How can a small helical protein hold on to a surface where greasy, flexible methionines lie among amides, a histidine and lysines? It must cover the sulfur and carbon without stranding polar groups that were content in water. That was the problem posed by this site on an SCP2 domain-containing protein from Akanthomyces muscarius.

The target sequence: MSSQNTDQADSSQALKCVESRLANEEDRTALISRINAVIAFNIGSESWSVDLKQTGTISKPASESRDMTITVSDEDFMKIHNKKLNAQMAGMQGKLKFDPKDMGLLHKVAYLW

The starting design, a 63-residue minibinder: SKKREEIKELEKELEESVGEFLESVEEEEEELSEKDFKNVDKFIEFYEKYYGREIVKVLKEEN

Predicted starting complex, target first:
Amino acid sequence: MSSQNTDQADSSQALKCVESRLANEEDRTALISRINAVIAFNIGSESWSVDLKQTGTISKPASESRDMTITVSDEDFMKIHNKKLNAQMAGMQGKLKFDPKDMGLLHKVAYLW
Amino acid sequence: SKKREEIKELEKELEESVGEFLESVEEEEEELSEKDFKNVDKFIEFYEKYYGREIVKVLKEEN
Repeated sequence: MSSQNTDQADSSQALKCVESRLANEEDRTALISRINAVIAFNIGSESWSVDLKQTGTISKPASESRDMTITVSDEDFMKIHNKKLNAQMAGMQGKLKFDPKDMGLLHKVAYLW
Repeated sequence: SKKREEIKELEKELEESVGEFLESVEEEEEELSEKDFKNVDKFIEFYEKYYGREIVKVLKEEN
């Protein structure tokens, strides 16, 4: 049973979902193996990154050493997480923004959602 | 050769990525606008450009 909130900072649901995935050692190890990249997220007014290359940890503020930056609303992230929006479709529609140079990595980041 | 194998893996990833994307387009076809359909080809081009650059990198690493 978790304790009461010890941090009053408002966290997006996306951040909480990623934190939950990283709390599981098997998930964390698999994500590092499959993605092998540092992904920075700009979600609403929040920025953070997840190191899926080596440490399996989240950095707030986002790491300067990132391989990819994804900009998406918390609502759209959660739709993708809940399988109500396909990430590639979101990218095509402009709801999820990223540098097209990183297109192949976008496919692999799907393991994170 | 190793270069040939690496290129084949990249081509396989391209086919898989485009295939999965096209399956998503087909699944949501009736909900897509004409603008969305015009973007399908652009999105496929992004996959092709990405993997094309990766293949070129493999060829240039012959060193």

Nothing here was assayed: the structures were predicted, and a computed interface score decided every outcome. A script changed the binder, and each variant was compared with the best design so far, the reference.

## Variant 1

We began with p.Glu13Asp/p.Ser24Ala/p.Tyr47Asn. On the binder's first helix, Glu13 grazed target Lys108, while Ser24 hydrogen-bonded to target Asn86 and touched Met89. Tyr47, on the second helix, bonded to target Gln88 and lay against Met103.

The variant was far superior by the score and became the reference. Asp13 stayed peripheral, Ala24 rested on Asn86 and Met89, and Asn47 kept both of the tyrosine's partners. Binder Ser17 gained a hydrogen bond to Gln88, and binder Phe21 and Val25 reached Met89. Smaller side chains may have let the helices settle closer, though no single change could be credited.

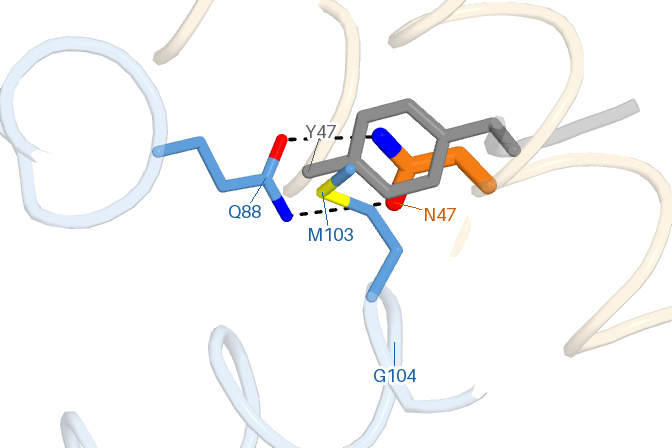
Position 47 in p.Tyr47Asn, with the old side chain gray, the new one orange, and target Gln88, Met103 and Gly104 blue. Throughout, dashed lines are the polar contacts of just the one model drawn; the text goes by what most predictions agree on, which may be fewer bonds.

## Variant 2

In p.Asp13Ser/p.Phe21Lys, the aspartate had brushed target His107 and Lys108, and the phenylalanine had covered target Gln88, Met89 and Met92.

It ranked far worse, with no reliable placement on the target. Putting a charge where a ring had covered methionines was the likelier cause.

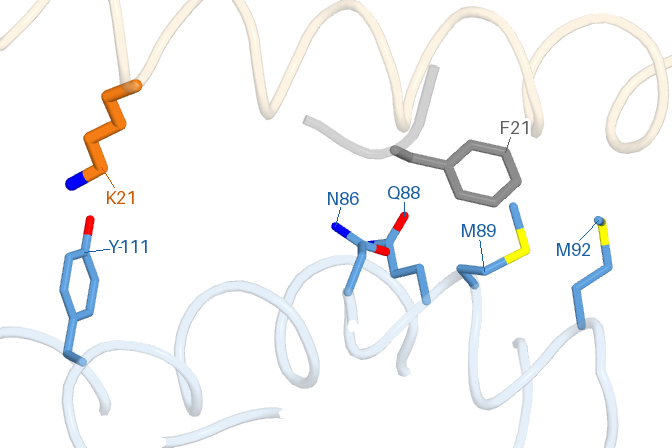
The p.Phe21Lys change, overlaid on the reference pose beside target Gln88, Met89 and Met92.

## Variant 3

Next came p.Asp13Glu/p.Phe43Pro/p.Asn47Tyr. Asp13 sat at the rim, Asn47 met target Gln88 and Met103, and Phe43 spanned target Gln88, Gly91, Met92, Phe98 and Met103.

Predicted affinity decreased sharply, and the docking became uncertain. Proline lacks the backbone hydrogen a helix needs and may have distorted the second helix, but two earlier changes were also undone.

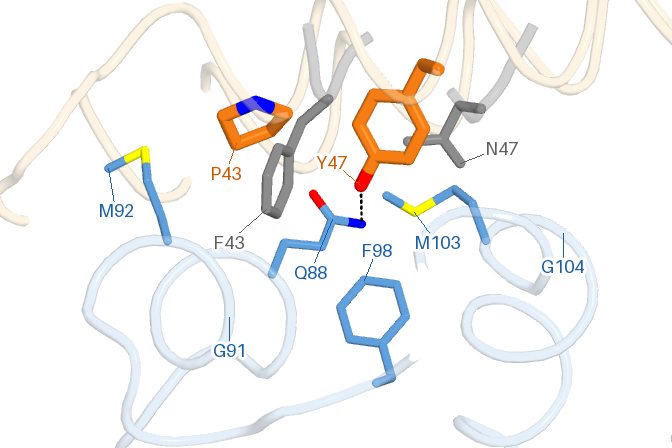
Changes p.Phe43Pro/p.Asn47Tyr near target Gln88, Met92, Phe98 and Met103.

## Variant 4

With p.Tyr50Phe/p.Arg53Gln we moved along the second helix. Tyr50 had lain against target Asp102, Gly104 and Leu105, and Arg53 had hydrogen-bonded to the backbone of target Lys101.

This pair was inferior by the score. Phe50 retained only Gly104, and Gln53 found no lasting partner. The tyrosine's hydroxyl, the arginine's reach, or both probably helped hold this edge.

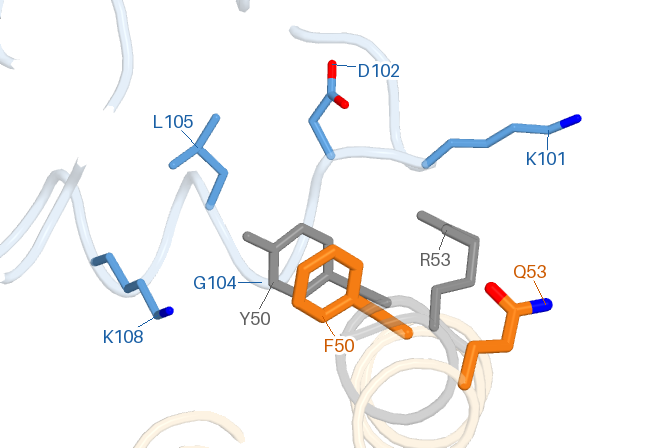
Changes p.Tyr50Phe/p.Arg53Gln beside target Lys101, Asp102, Gly104 and Leu105.

## Variant 5

The combination p.Glu20Asp/p.Phe43Thr/p.Asn47Leu replaced a glutamate that skimmed target Asn86 and His107, the broadly contacting Phe43, and the asparagine bonded to target Gln88.

The ranking was essentially unchanged, so the reference stayed. Asp20 remained marginal, while Thr43 and Leu47 each touched Gln88 and Met103. Gln88 lost its hydrogen bonds from binder positions 17 and 47. Apparently neither those bonds nor the ring was indispensable in this combination.

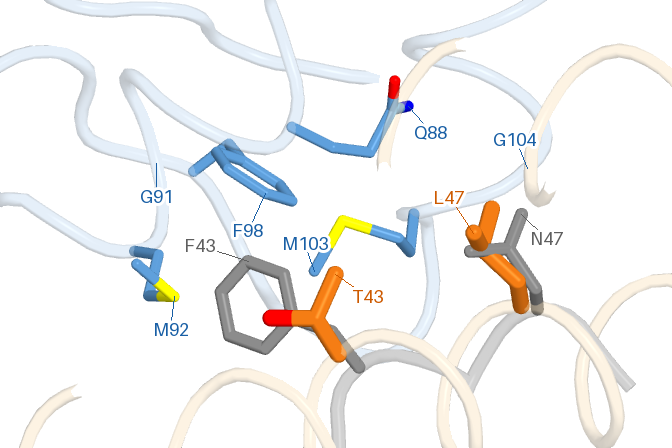
Changes p.Phe43Thr/p.Asn47Leu with target Gln88, Met92, Phe98 and Met103.

## Variant 6

In p.Phe43Leu/p.Glu54Lys, the ring against target Met92, Phe98 and Met103 was exchanged again, along with a second-helix glutamate that had no steady partner.

The variant ranked far worse, and no dependable complex emerged. Lost bulk was a poor explanation, since the smaller threonine had been tolerated. Leucine's shape or the charge reversal might have been responsible.

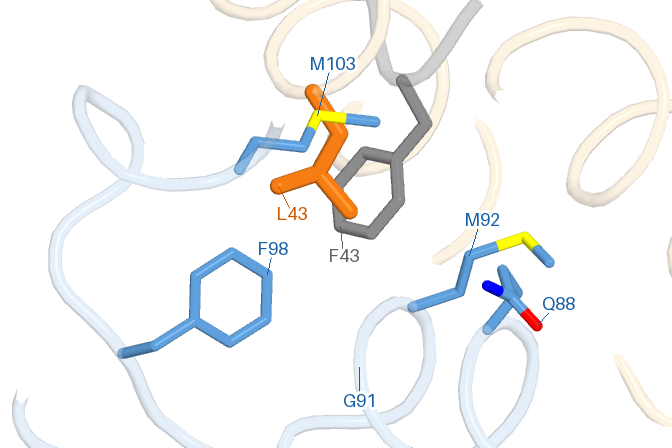
The p.Phe43Leu change among target Gln88, Met92, Phe98 and Met103.

## Variant 7

Then came p.Glu26Lys/p.Phe43Val. Glu26, on the first helix, had no steady target contact, whereas Phe43 still occupied the patch around target Met92 and Met103.

Predicted affinity increased, and this became the reference. Lys26 stayed unengaged. Val43 touched Gln88, Met92 and Met103, giving up Gly91 and Phe98, and some neighboring contacts lapsed too. The contacts therefore did not explain the gain. Valine and threonine both branch next to the backbone, a shape that may suit this spot, but Lys26 could have contributed.

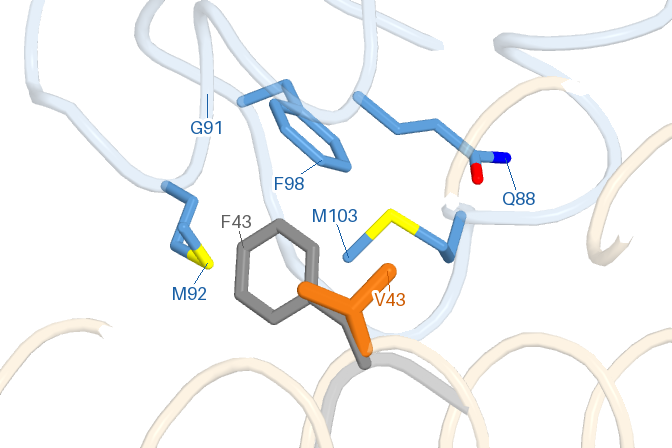
The p.Phe43Val change facing target Gln88, Met92, Phe98 and Met103.

## Variant 8

Both changes in p.Ser17Tyr/p.Val25Trp fell on the first helix. Ser17 had bonded to target Gln88 and touched His107, and Val25 had leaned on target Met89.

The result was far inferior by the score, with no convincing binding geometry. One or both rings probably needed more room than the interface offered.

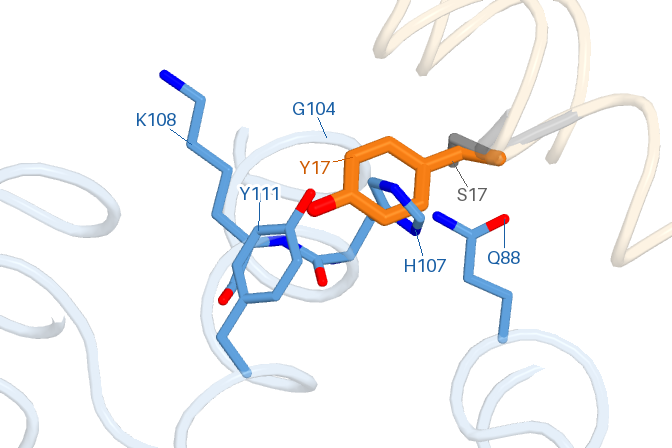
The p.Ser17Tyr change, superimposed on the reference pose near target Gln88, His107 and Tyr111.

## Variant 9

In p.Asp13Gly/p.Asn47Ser/p.Arg53Tyr, the outgoing residues were the aspartate near target His107 and Lys108, and the hydrogen-bond partners of target Gln88 and the Lys101 backbone.

Predicted affinity decreased steeply, and the binder could not be placed with confidence. Glycine may have loosened the first helix, while serine and tyrosine may have missed the old polar partners.

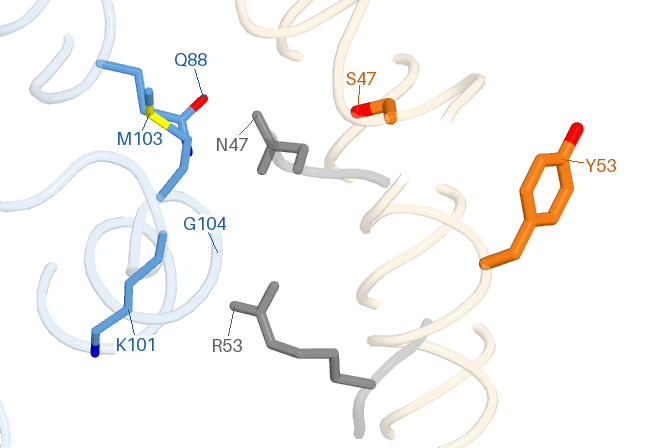
Changes p.Asn47Ser/p.Arg53Tyr, laid onto the reference pose with target Gln88, Lys101 and Met103.

## Variant 10

The pair p.Leu10Thr/p.Phe21Tyr altered a first-helix leucine without lasting target contact and the ring over target Gln88, Met89 and Met92.

It ranked far worse and left the arrangement unresolved. Like lysine earlier, tyrosine brought a polar group toward the methionines, which may have been costly. Threonine could also have weakened the binder's own fold.

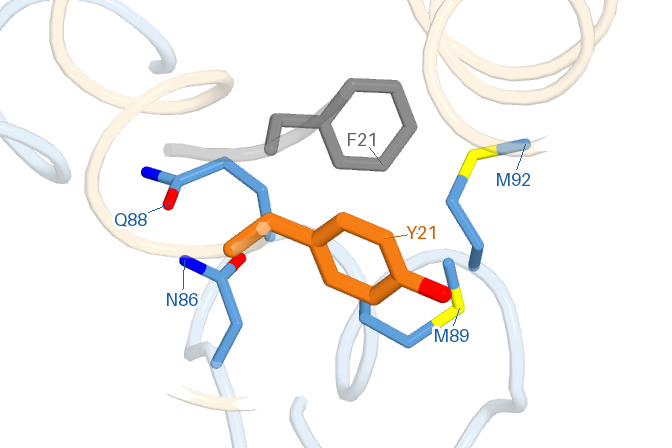
The p.Phe21Tyr change next to target Asn86, Gln88, Met89 and Met92.

## Variant 11

With p.Leu32Glu/p.Asn39Glu/p.Phe46Tyr we reached the binder's loop, where Leu32 touched target Met89. On the second helix, Asn39 met target Met92, and Phe46 met target Pro100 and Met103.

By the score, this was far inferior. Glu39 and Tyr46 kept those partners, but Glu32 lost Met89. A new salt bridge from binder Asp13 to target Arg34 and a hydrogen bond from binder Tyr51 to target His107 did not compensate. Added polarity along a greasy surface was a plausible cause.

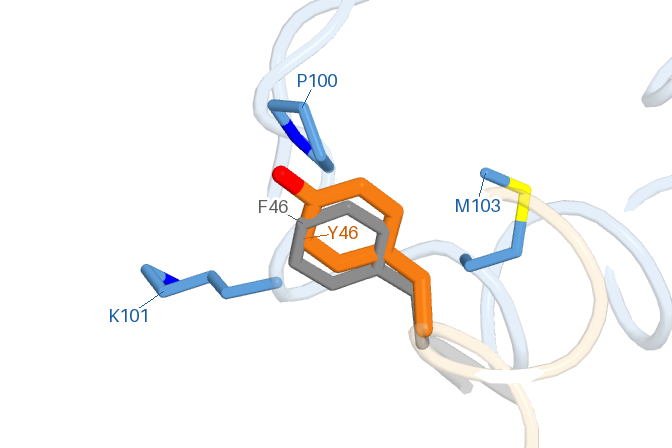
The p.Phe46Tyr change beside target Pro100, Lys101 and Met103.

## Variant 12

In p.Leu32Phe/p.Arg53Leu, the loop's contact with target Met89 and the arginine's bond to the target Lys101 backbone were both at stake.

The variant ranked far worse, without a trustworthy docked structure. Leucine's side chain cannot donate a hydrogen bond, and phenylalanine, though greasy, may have fitted the loop poorly.

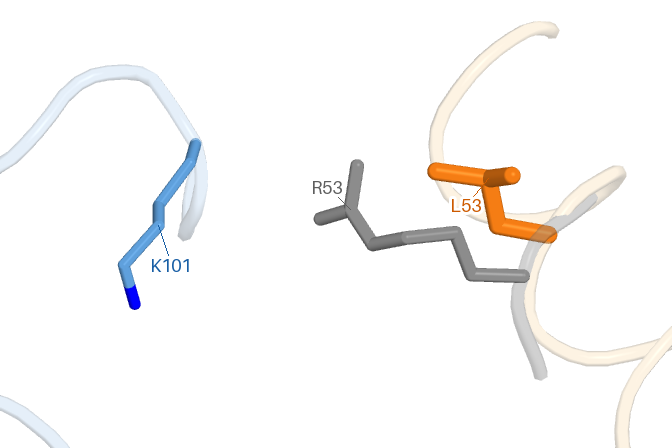
The p.Arg53Leu change beside target Lys101.

## Variant 13

The pair p.Glu16Lys/p.Leu32Glu replaced a first-helix glutamate that grazed target His107 and Tyr111, and again the leucine on target Met89.

Predicted affinity decreased greatly. Lys16 only brushed His107, and Glu32 once more lost the methionine. That repetition pointed toward Leu32, although a positive charge near target Lys108 could also have hurt.

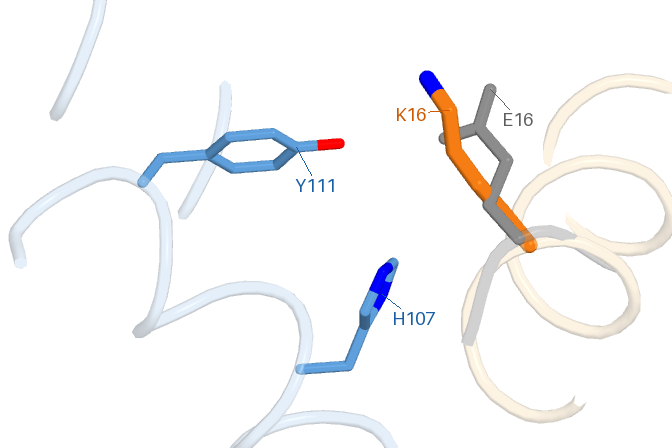
The p.Glu16Lys change near target His107 and Tyr111.

## Variant 14

In p.Leu10Met/p.Asn47Tyr, Leu10 had no steady hold on the target, and Asn47 was bonded to target Gln88.

This ranked far worse. Met10 remained unengaged, while Tyr47 kept the bond and also pressed on Gln88 and His107. Binder Ser17 switched its hydrogen bond from Gln88 to His107, Ala24 lost target Met89, and Val43 lost target Met103. The larger ring seemed to shift the binder off the methionines, although an effect of Met10 was not excluded.

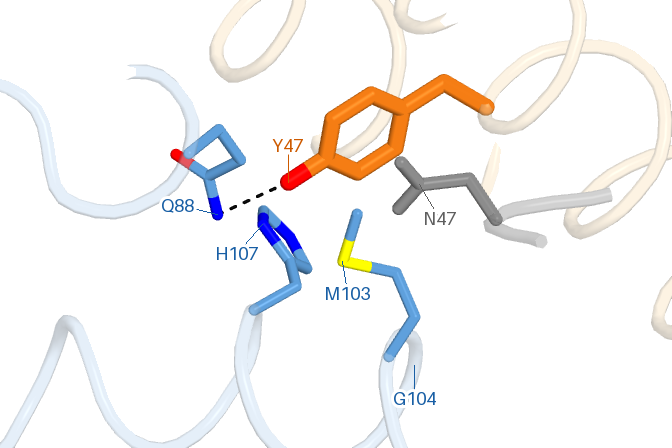
The p.Asn47Tyr change among target Gln88, Met103 and His107.

## Variant 15

For p.Glu16Tyr/p.Ala24Val, the starting points were light contact with target His107 and Tyr111, and an alanine against target Asn86 and Met89.

The pair proved far inferior by the score, and its position on the target was uncertain. Valine may have crowded a close approach, or losing the acid at 16 may have mattered again.

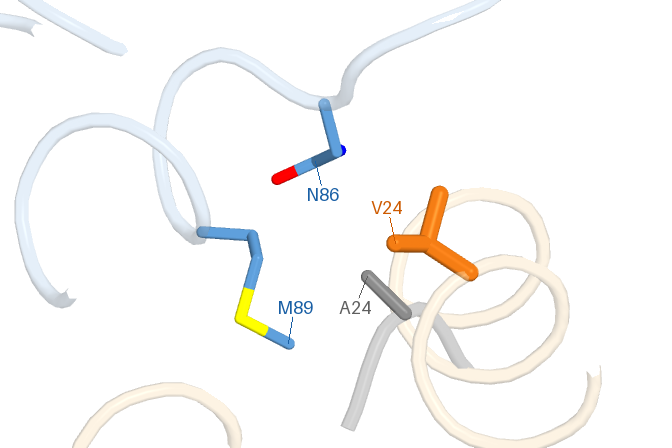
The p.Ala24Val change against target Asn86 and Met89.

## Variant 16

In p.Lys12Asp/p.Glu20Asp, first-helix Lys12 had no stable partner, and Glu20 only skimmed target Asn86 and His107.

Predicted affinity increased, making this the reference. Asp12 stayed free, Asp20 hydrogen-bonded to His107, and binder Glu16 settled against that histidine. Asp20 had made no such bond in variant 5, so its value probably depended on context, perhaps including the extra negative charge at 12.

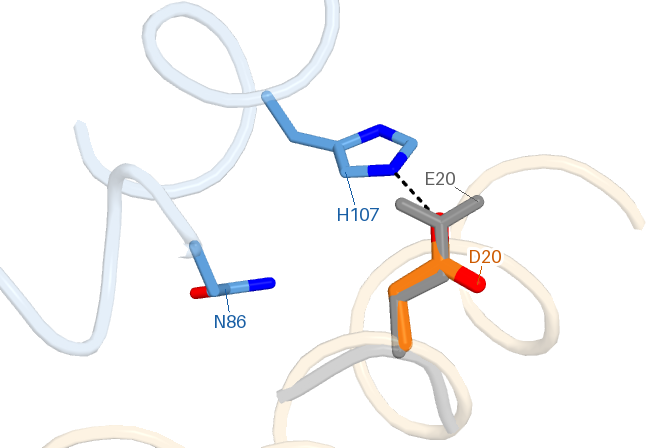
The p.Glu20Asp change with target Asn86 and His107.

## What the predictions favored

Variant 16 was the best overall. It ranked far better than the start, had a confidently modelled interface, and carried p.Lys12Asp/p.Glu13Asp/p.Glu20Asp/p.Ser24Ala/p.Glu26Lys/p.Phe43Val/p.Tyr47Asn.

Its sequence: SKKREEIKELEDDLEESVGDFLEAVKEEEEELSEKDFKNVDKVIEFNEKYYGREIVKVLKEEN

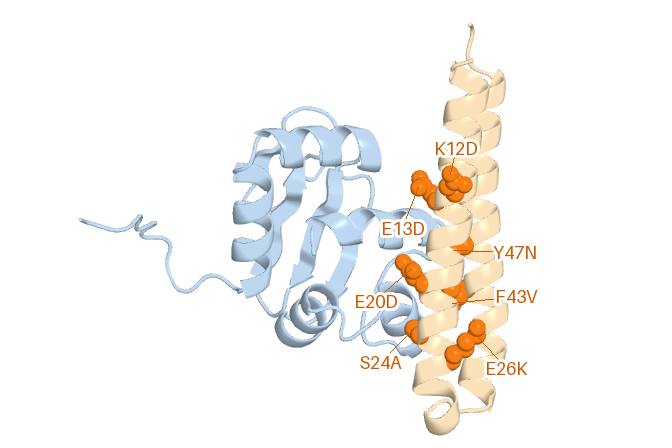
The final complex, with the target pale blue, the binder pale orange, and side chains differing from the start as orange spheres.

The predictions favored nonpolar cover for the target's methionines: binder Phe21, Ala24, Val25 and Leu32 on Met89, Phe21, Val40 and Val43 on Met92, and Val43 and Phe46 on Met103. Around that core they favored compact polar partners, Ser17 and Asn47, for target Gln88, and the acids Glu16 and Asp20 by target His107. Binder Tyr50 and the long hydrogen-bond donor Arg53 held the stretch from target Lys101 to Leu105.

They disfavored variants with added polarity at binder positions 21 or 32, extra bulk at 17, 24 or 25, a return to tyrosine at 47, proline or leucine at 43, or loss of Glu16 or Arg53. Because changes always came in groups, each preference remained an inference. Overall, the modelled site rewarded a close fit more than large side chains.